# Shaping a minibinder against a cyanobacterial peptidase

A serine, the residue from which serine proteases take their name, lies near a histidine in the site studied here. The target was Peptidase S1 and S6, chymotrypsin/Hap, from Cyanobacteriota, possibly a single domain of it, and the binder had 75 residues. Every structure and outcome reflects a prediction model's reading of the interface, and none was measured in a laboratory.

Target sequence: MAGSVTQWLLPVFSNEFNIECEETTTPKDNLPSDSDNSPQQEPPIEKNSQDEKIKAYARSITVKVFSGDNSGSGVLIKRENNVYQVVTNDHVLIFGRQNQSYKVETPDGQVYPAEVVKLNLGKYDLGVLQFVSEQYYKTASLSPINIPEIGEKVYAVGFSYEADSSVDDGFVFTTGKVDMISDLSFRGGYRIGYSNEVEKGMSGGALLNEEMQVIGLNGRHKYPLWGNPYIFEDGTVASVEKKEEMSKSSWAIPIQTFLNFAPEYISEKNTNISEFH

Starting binder: MKINLNGKFSIELPEDQIDKLFLILDDNGFNKAKVTLLKESPDLEIYQIELGDDIYELRIYFKNGIASAIFKKLK

Predicted complex (target, then binder):
């Protein structure tokens, strides 16, 4: 007997009225007026903005991931002997698994064949690709410490694959804050709730703090298709009230979750602490 | 690059990883969609998915611990 999808979806269908995720329809798009005149200080000053510095850094560590007919984002996390490793979500990698077809597009637009690195990441929604290049690409600074605090300013980044996203080759950089921390990880290893919108294709991209450290990996949208995916690691399911609250946030997997199962990436990054004086 | 997942796709997953199908659908713009279960049996589940004016069908076949999903746009 199979029925595994029913087991995950039953709370949704027993309560049809909560499938209306129209709370997300805050039709309050900021109506752009002629006030665009005031912020037109010409972008040459982007070097002077902290957000512009963080955006430039974030773009330098973010890759496009192609996995069969699916695509997403990834973060450059390690370089060793011209072999680069990229962390992303496992759900981004699934389509390429059947066809054994992976590619990575680096910030300079180069496209490399890639392959999955075999790691025991358990049930987490994480995976690693590797590719070979003699070109230099920056690898991310990973936060070595804790779960962030609620209210902390964060930046969610990745590539959006919509038709009209020609600006910056589809790179998306959003500002927001941590608005929720789950005491227990829920399905996939997700734990960090934040206010930033995660757009199509941003799964596997970085969630960054103000110190340009990766604190998590994007992977769960607000108002998910399946109304209550919030199944905690102890097997309990979020209550109706908790589900409604959690669905208003985007969710990320803490980078510490990855490091706990892949400690070889910790030893390679110990030098970044000694570099910060 | 546009993803043609809104037209039609199929995928096979281990049964215990089927939740990742919904993560993929969310990544392709189906978060906030309305889902209706049309049919449920031990080896087949059929869902209707409404996103705006578009209607999609998700069929999931179960056999030997594998879920085989077919997603397609109807109208």

The binder's first helix ran past target His91 and Ser203 and reached the loop carrying Leu225 and Trp226, while its first strand covered target Ile94 and Phe95. This design served as the current lead until a variant ranked better.

## The helix and its flanking strands

The variant E12R+I24L+G29P+E45K ranked worse than the starting design. In the binder's helix, Ile24 had rested against target His91, Ile94 and Phe95, whereas leucine met Asn70 and Phe95 in a shifted pose. On the third strand, Lys45 lost the hydrogen bonding that glutamate had made to target Thr6. Binder positions 12 and 29 had little contact before or after. Either the altered packing or the lost bonding could explain the decline.

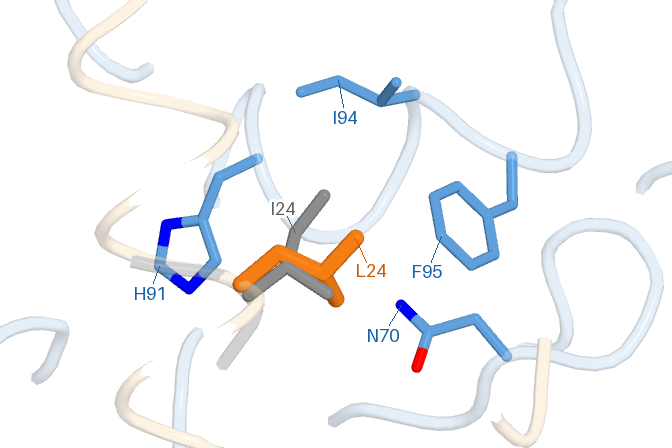
The I24L swap, with the old side chain in gray, the new one in orange, and target Asn70, His91, Ile94 and Phe95 in blue. In every panel, a dashed line is a polar contact in that particular model; the text follows the consensus of the predictions, so the two can differ.

L25Y+V35Y+L37W+F62Y brought a large predicted loss. Binder Leu25 and Val35 had touched target Leu225, with Val35 also reaching Trp226, while strand residues Leu37 and Phe62 lay against the target's N-terminal segment. The variant could not be placed reliably. Every swap added bulk, so crowding of these nonpolar contacts is a plausible cause.

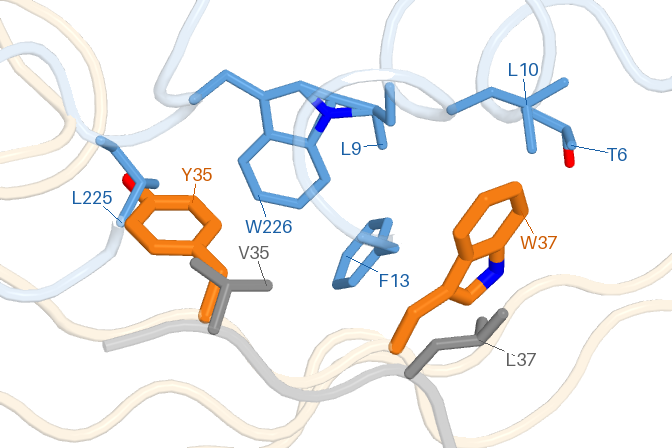
V35Y and L37W, with the variant laid onto the earlier pose, near target Leu9, Phe13, Leu225 and Trp226.

With K20M+A33I, predicted binding was greatly reduced. Lys20 in the binder's helix had formed a salt bridge with target Asp90 and lain along His91 and Ile94, while binder loop residue Ala33 only grazed target Leu225. No trustworthy pose emerged. Methionine has a similar reach to lysine but no charge, which suggests that the salt bridge mattered, although the loop swap may have contributed.

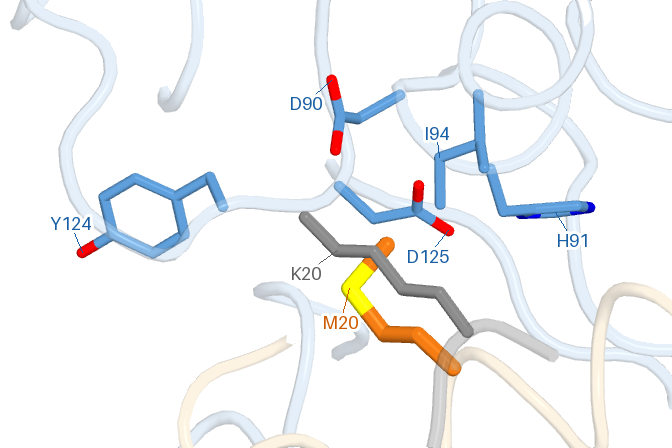
K20M beside target Asp90, His91, Ile94, Tyr124 and Asp125.

## Around target His91, Ser203 and His221

The calculation strongly disfavored F9I+D27H. Binder Asp27 had hydrogen-bonded from the helix to target His91, Ser203 and His221, and Phe9 on the first strand had covered target Phe95. The new contacts were too uncertain to read. A bulky, largely neutral histidine probably could not stand in for the compact carboxylate, though an aromatic contact was removed at the same time.

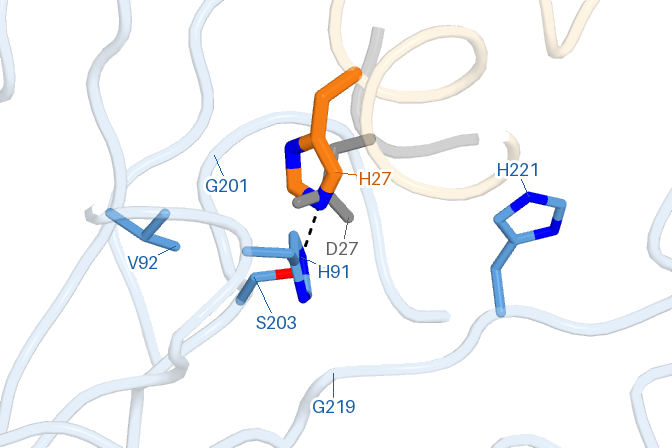
D27H among target His91, Gly201, Ser203 and His221.

I18V+L23N+N31V+A33V ranked far worse and gave no dependable pose. Binder Leu23 had lain against target His91 and Arg220, and loop residue Asn31 had touched target His221 and hydrogen-bonded to the Lys222 backbone. The swaps made the first polar and left the second without a hydrogen-bonding side chain, and either may have been costly. They also shortened binder Ile18, a partner of target Val5 and Trp8, and enlarged binder Ala33.

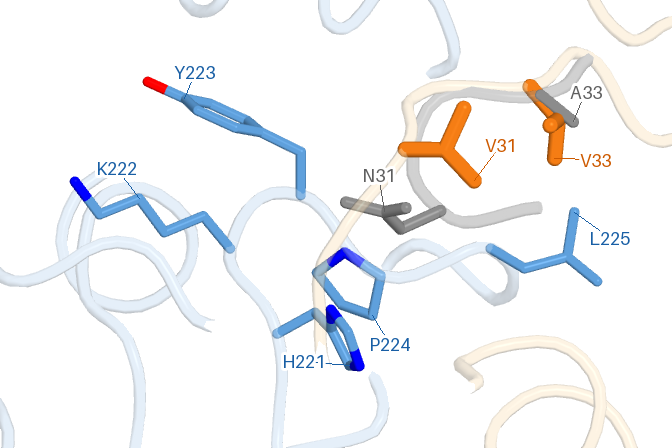
N31V and A33V, with the variant overlaid on the earlier pose, alongside target His221 through Leu225.

For M1F+F22W+I24L+L25D, the predicted loss was large. Binder Met1 had contacted target Phe66. In the helix, Phe22 had met target Leu9 and Trp226, Ile24 the patch around target Ile94, and Leu25 target Leu225. A charged aspartate facing that leucine seems a poor match, but without a reliable structure the swaps could not be told apart.

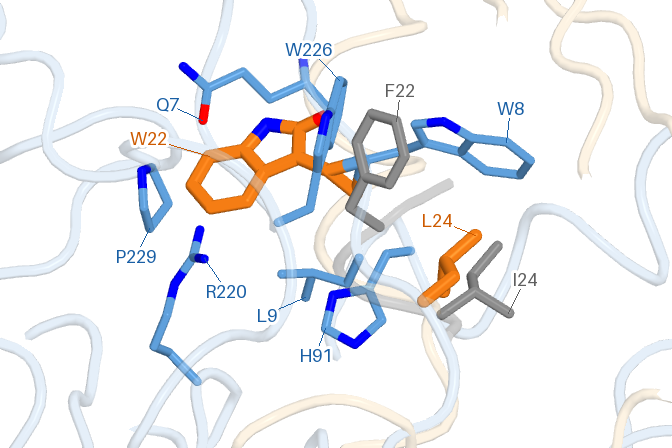
F22W and I24L with target Trp8, Leu9, His91, Arg220 and Trp226.

## The end of the helix and the following loop

N28H+K32G improved predicted binding and became the current lead. At the end of the binder's helix, Asn28 had only brushed target Asn70 and Lys200. Histidine hydrogen-bonded to target Asn70 and Tyr161 and lay against the tyrosine, roles that suit a polar aromatic ring. In the binder's loop, Lys32 had made only glancing contacts, whereas Gly32 formed a backbone-to-backbone hydrogen bond with target Tyr223, perhaps helped by glycine's flexibility. Neither swap was tested alone.

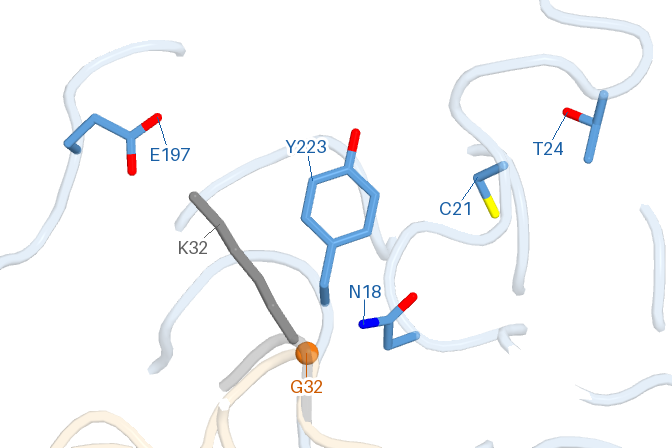
K32G near target Glu197 and Tyr223.

Built on this lead, D27E+N31Y was heavily disfavored, and its placement was uncertain. Glutamate kept the charge of binder Asp27 but added a methylene, which may have carried the carboxylate past target His91, Ser203 and His221. Equally, tyrosine may have been too large to reproduce the bond from binder Asn31 to the target's Lys222 backbone.

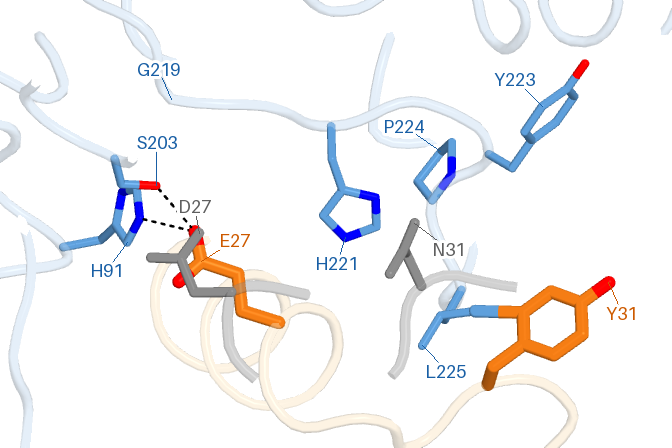
D27E and N31Y with target His91, Ser203, His221 and Tyr223.

## The start of the helix and its surroundings

I3D+L13V+K20R+V35Q produced a predicted gain, and all four swaps were carried forward. Binder Lys20 had paired with target Asp90. In a shifted pose, Arg20 bridged both Asp90 and Asp125 and hydrogen-bonded to the target backbone at Lys123 and Tyr124, as its broad guanidinium group allows. Elsewhere in the binder, Asp3 gave up isoleucine's contacts with target Asn70 and Phe95, Val13 scarcely reached target Ile94, and Gln35 stayed against target Leu225. Arginine is thus the likeliest source of the gain, though it was never isolated.

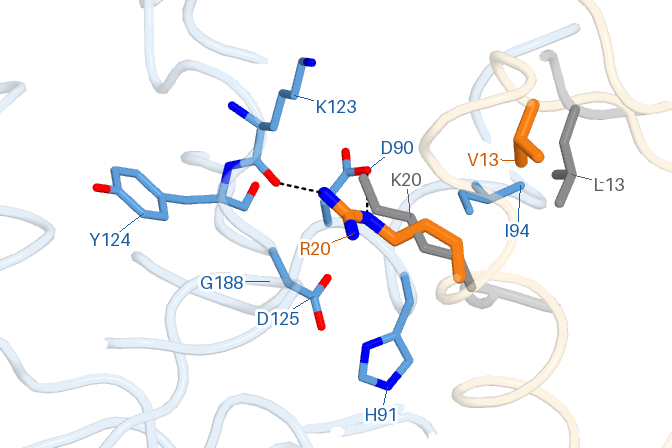
K20R and L13V near target Asp90, Ile94, Lys123, Tyr124 and Asp125.

K2Y+I18M+L23I+I49V ranked worse than the new lead. Binder Tyr2 gained a contact with target Tyr161, and Ile23 kept leucine's partners, target His91 and Arg220. As the pose moved, however, binder position 18 exchanged target Trp226 for Trp8, the shorter Val49 on the third strand nearly lost target Leu225, and binder Leu5 left target Phe95. Looser nonpolar packing may have outweighed the new contact.

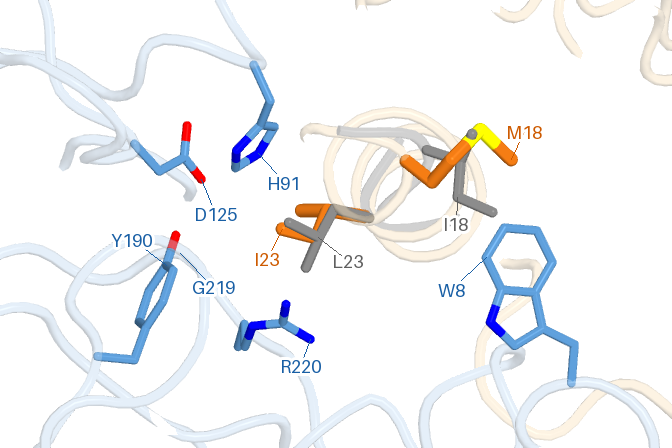
L23I and I18M, with the old binder laid onto the new pose, beside target Trp8, His91, Tyr190 and Arg220.

N6I+D16E left predicted binding essentially unchanged and was not kept. Binder loop position 6 had no lasting target contact with either side chain. Just before the helix, Asp16 had formed a salt bridge with target Lys123, whereas Glu16 merely skimmed target Arg187. The shifted pose paired binder Asp19 with target Arg220, so one salt bridge may have offset the loss of another.

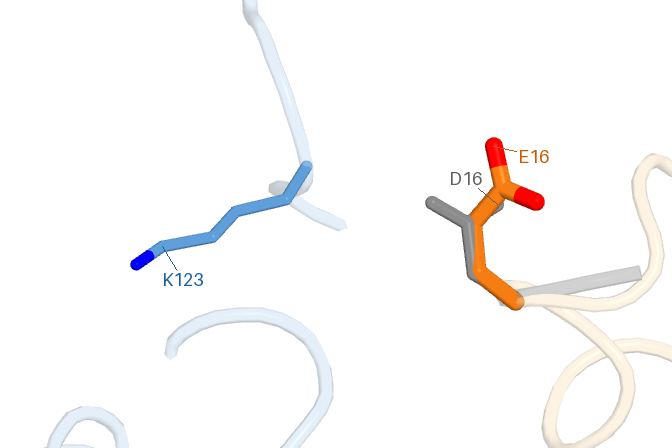
D16E beside target Lys123.

## Between target His91 and Trp226

F22Y+G32K ranked about level with the current lead, which stayed in place. Binder Phe22 had rested on target Leu225 and Trp226, and tyrosine settled on Trp226 and Gly227. Binder Leu25 and Asp26 also moved onto that tryptophan. Restoring lysine at binder position 32 removed the backbone bond to target Tyr223, so either that bond contributed little or the new contacts compensated.

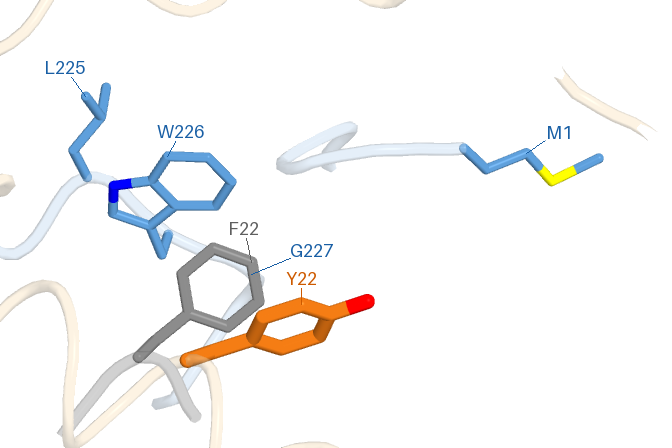
F22Y against target Leu225, Trp226 and Gly227.

Predicted binding was sharply reduced by I18T+F22M+D27L+Q35I, and no credible pose remained. Binder Ile18, Phe22 and Gln35 had together covered target Leu225 and Trp226, and all were altered at once. Leucine resembles aspartate in shape, but at binder position 27 its side chain could not hydrogen-bond to target His91, Ser203 or His221. Both regions may have suffered.

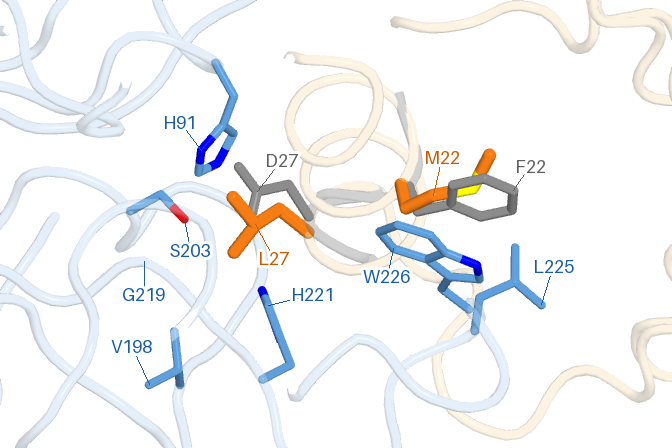
D27L and F22M, with the variant placed on the earlier pose, among target His91, Ser203, His221, Leu225 and Trp226.

L23M+I24A was disfavored relative to the current lead. Binder Met23 retained target His91 and Arg220 and added Tyr190, but Ala24 kept only target Phe95, losing His91 and Ile94. The pose shifted, and binder Arg20 lost its bond to the target's Tyr124 backbone while binder Asp19 paired with target Arg220. Alanine probably left the nonpolar patch underfilled, although methionine may share the blame.

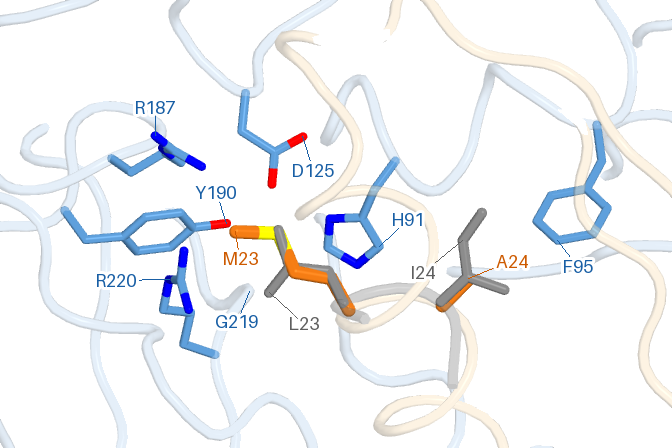
L23M and I24A with target His91, Phe95, Tyr190 and Arg220.

D27I+A33L ranked far worse. Binder Ile27 touched target His91 and Lys200, but aspartate's hydrogen bonds to His91, Ser203 and His221 were gone, and binder Leu33 found no steady partner. In the altered pose, binder Arg20 lost its bond to target Tyr124, and binder Phe22 left target Leu225. Nonpolar contact apparently could not replace the polar network.

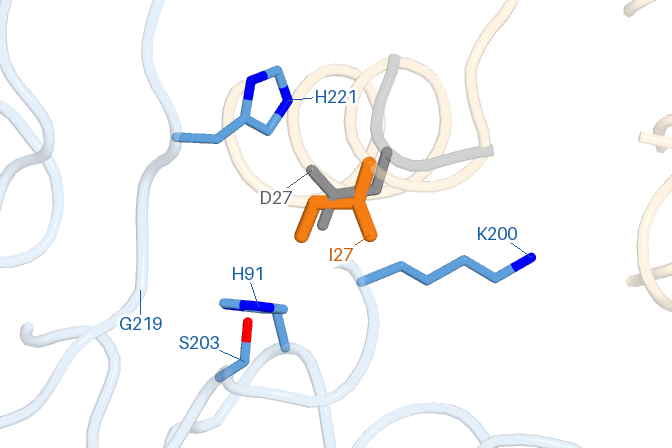
D27I, with the old binder overlaid on the new pose, near target His91, Lys200, Ser203 and His221.

## The interface as a whole

The best design was the starting binder with I3D+L13V+K20R+N28H+K32G+V35Q. It ranked far better than the start, and its interface was predicted with confidence.

Final binder: MKDNLNGKFSIEVPEDQIDRLFLILDDHGFNGAKQTLLKESPDLEIYQIELGDDIYELRIYFKNGIASAIFKKLK

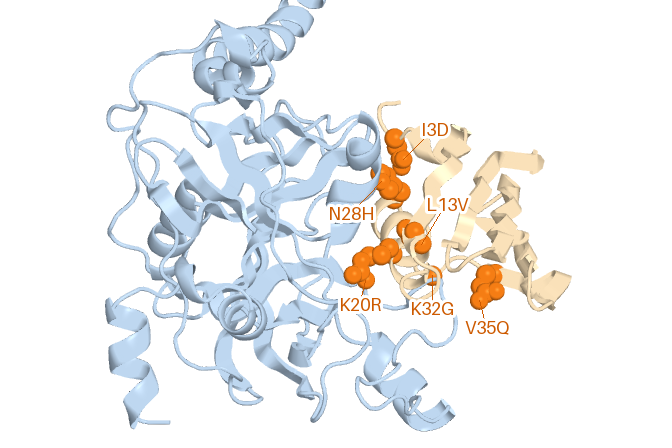
The final complex, with the target in pale blue, the binder in pale orange and the side chains that differ from the start as orange spheres.

The predictions favored a binder helix with Asp27 facing target His91, Ser203 and His221, Arg20 reaching target Asp90 and Asp125, and His28 meeting target Asn70 and Tyr161. Around these, they favored nonpolar packing: binder Leu23 and Ile24 against target His91, the first strand over target Ile94 and Phe95, and Leu25 with an aromatic residue at 22 on the target's Leu225 and Trp226 loop. Binder Asn31 supplied a small polar link to the target backbone.

Because swaps always came in groups, these assignments remain inferences. The most consistent warning concerned binder Asp27, since every variant that replaced it ranked far worse, even with glutamate. The calculation also disfavored variants that removed the binder's charge at position 20, replaced Leu23, Ile24 or Asn31, or put bulky or charged side chains against target Leu225.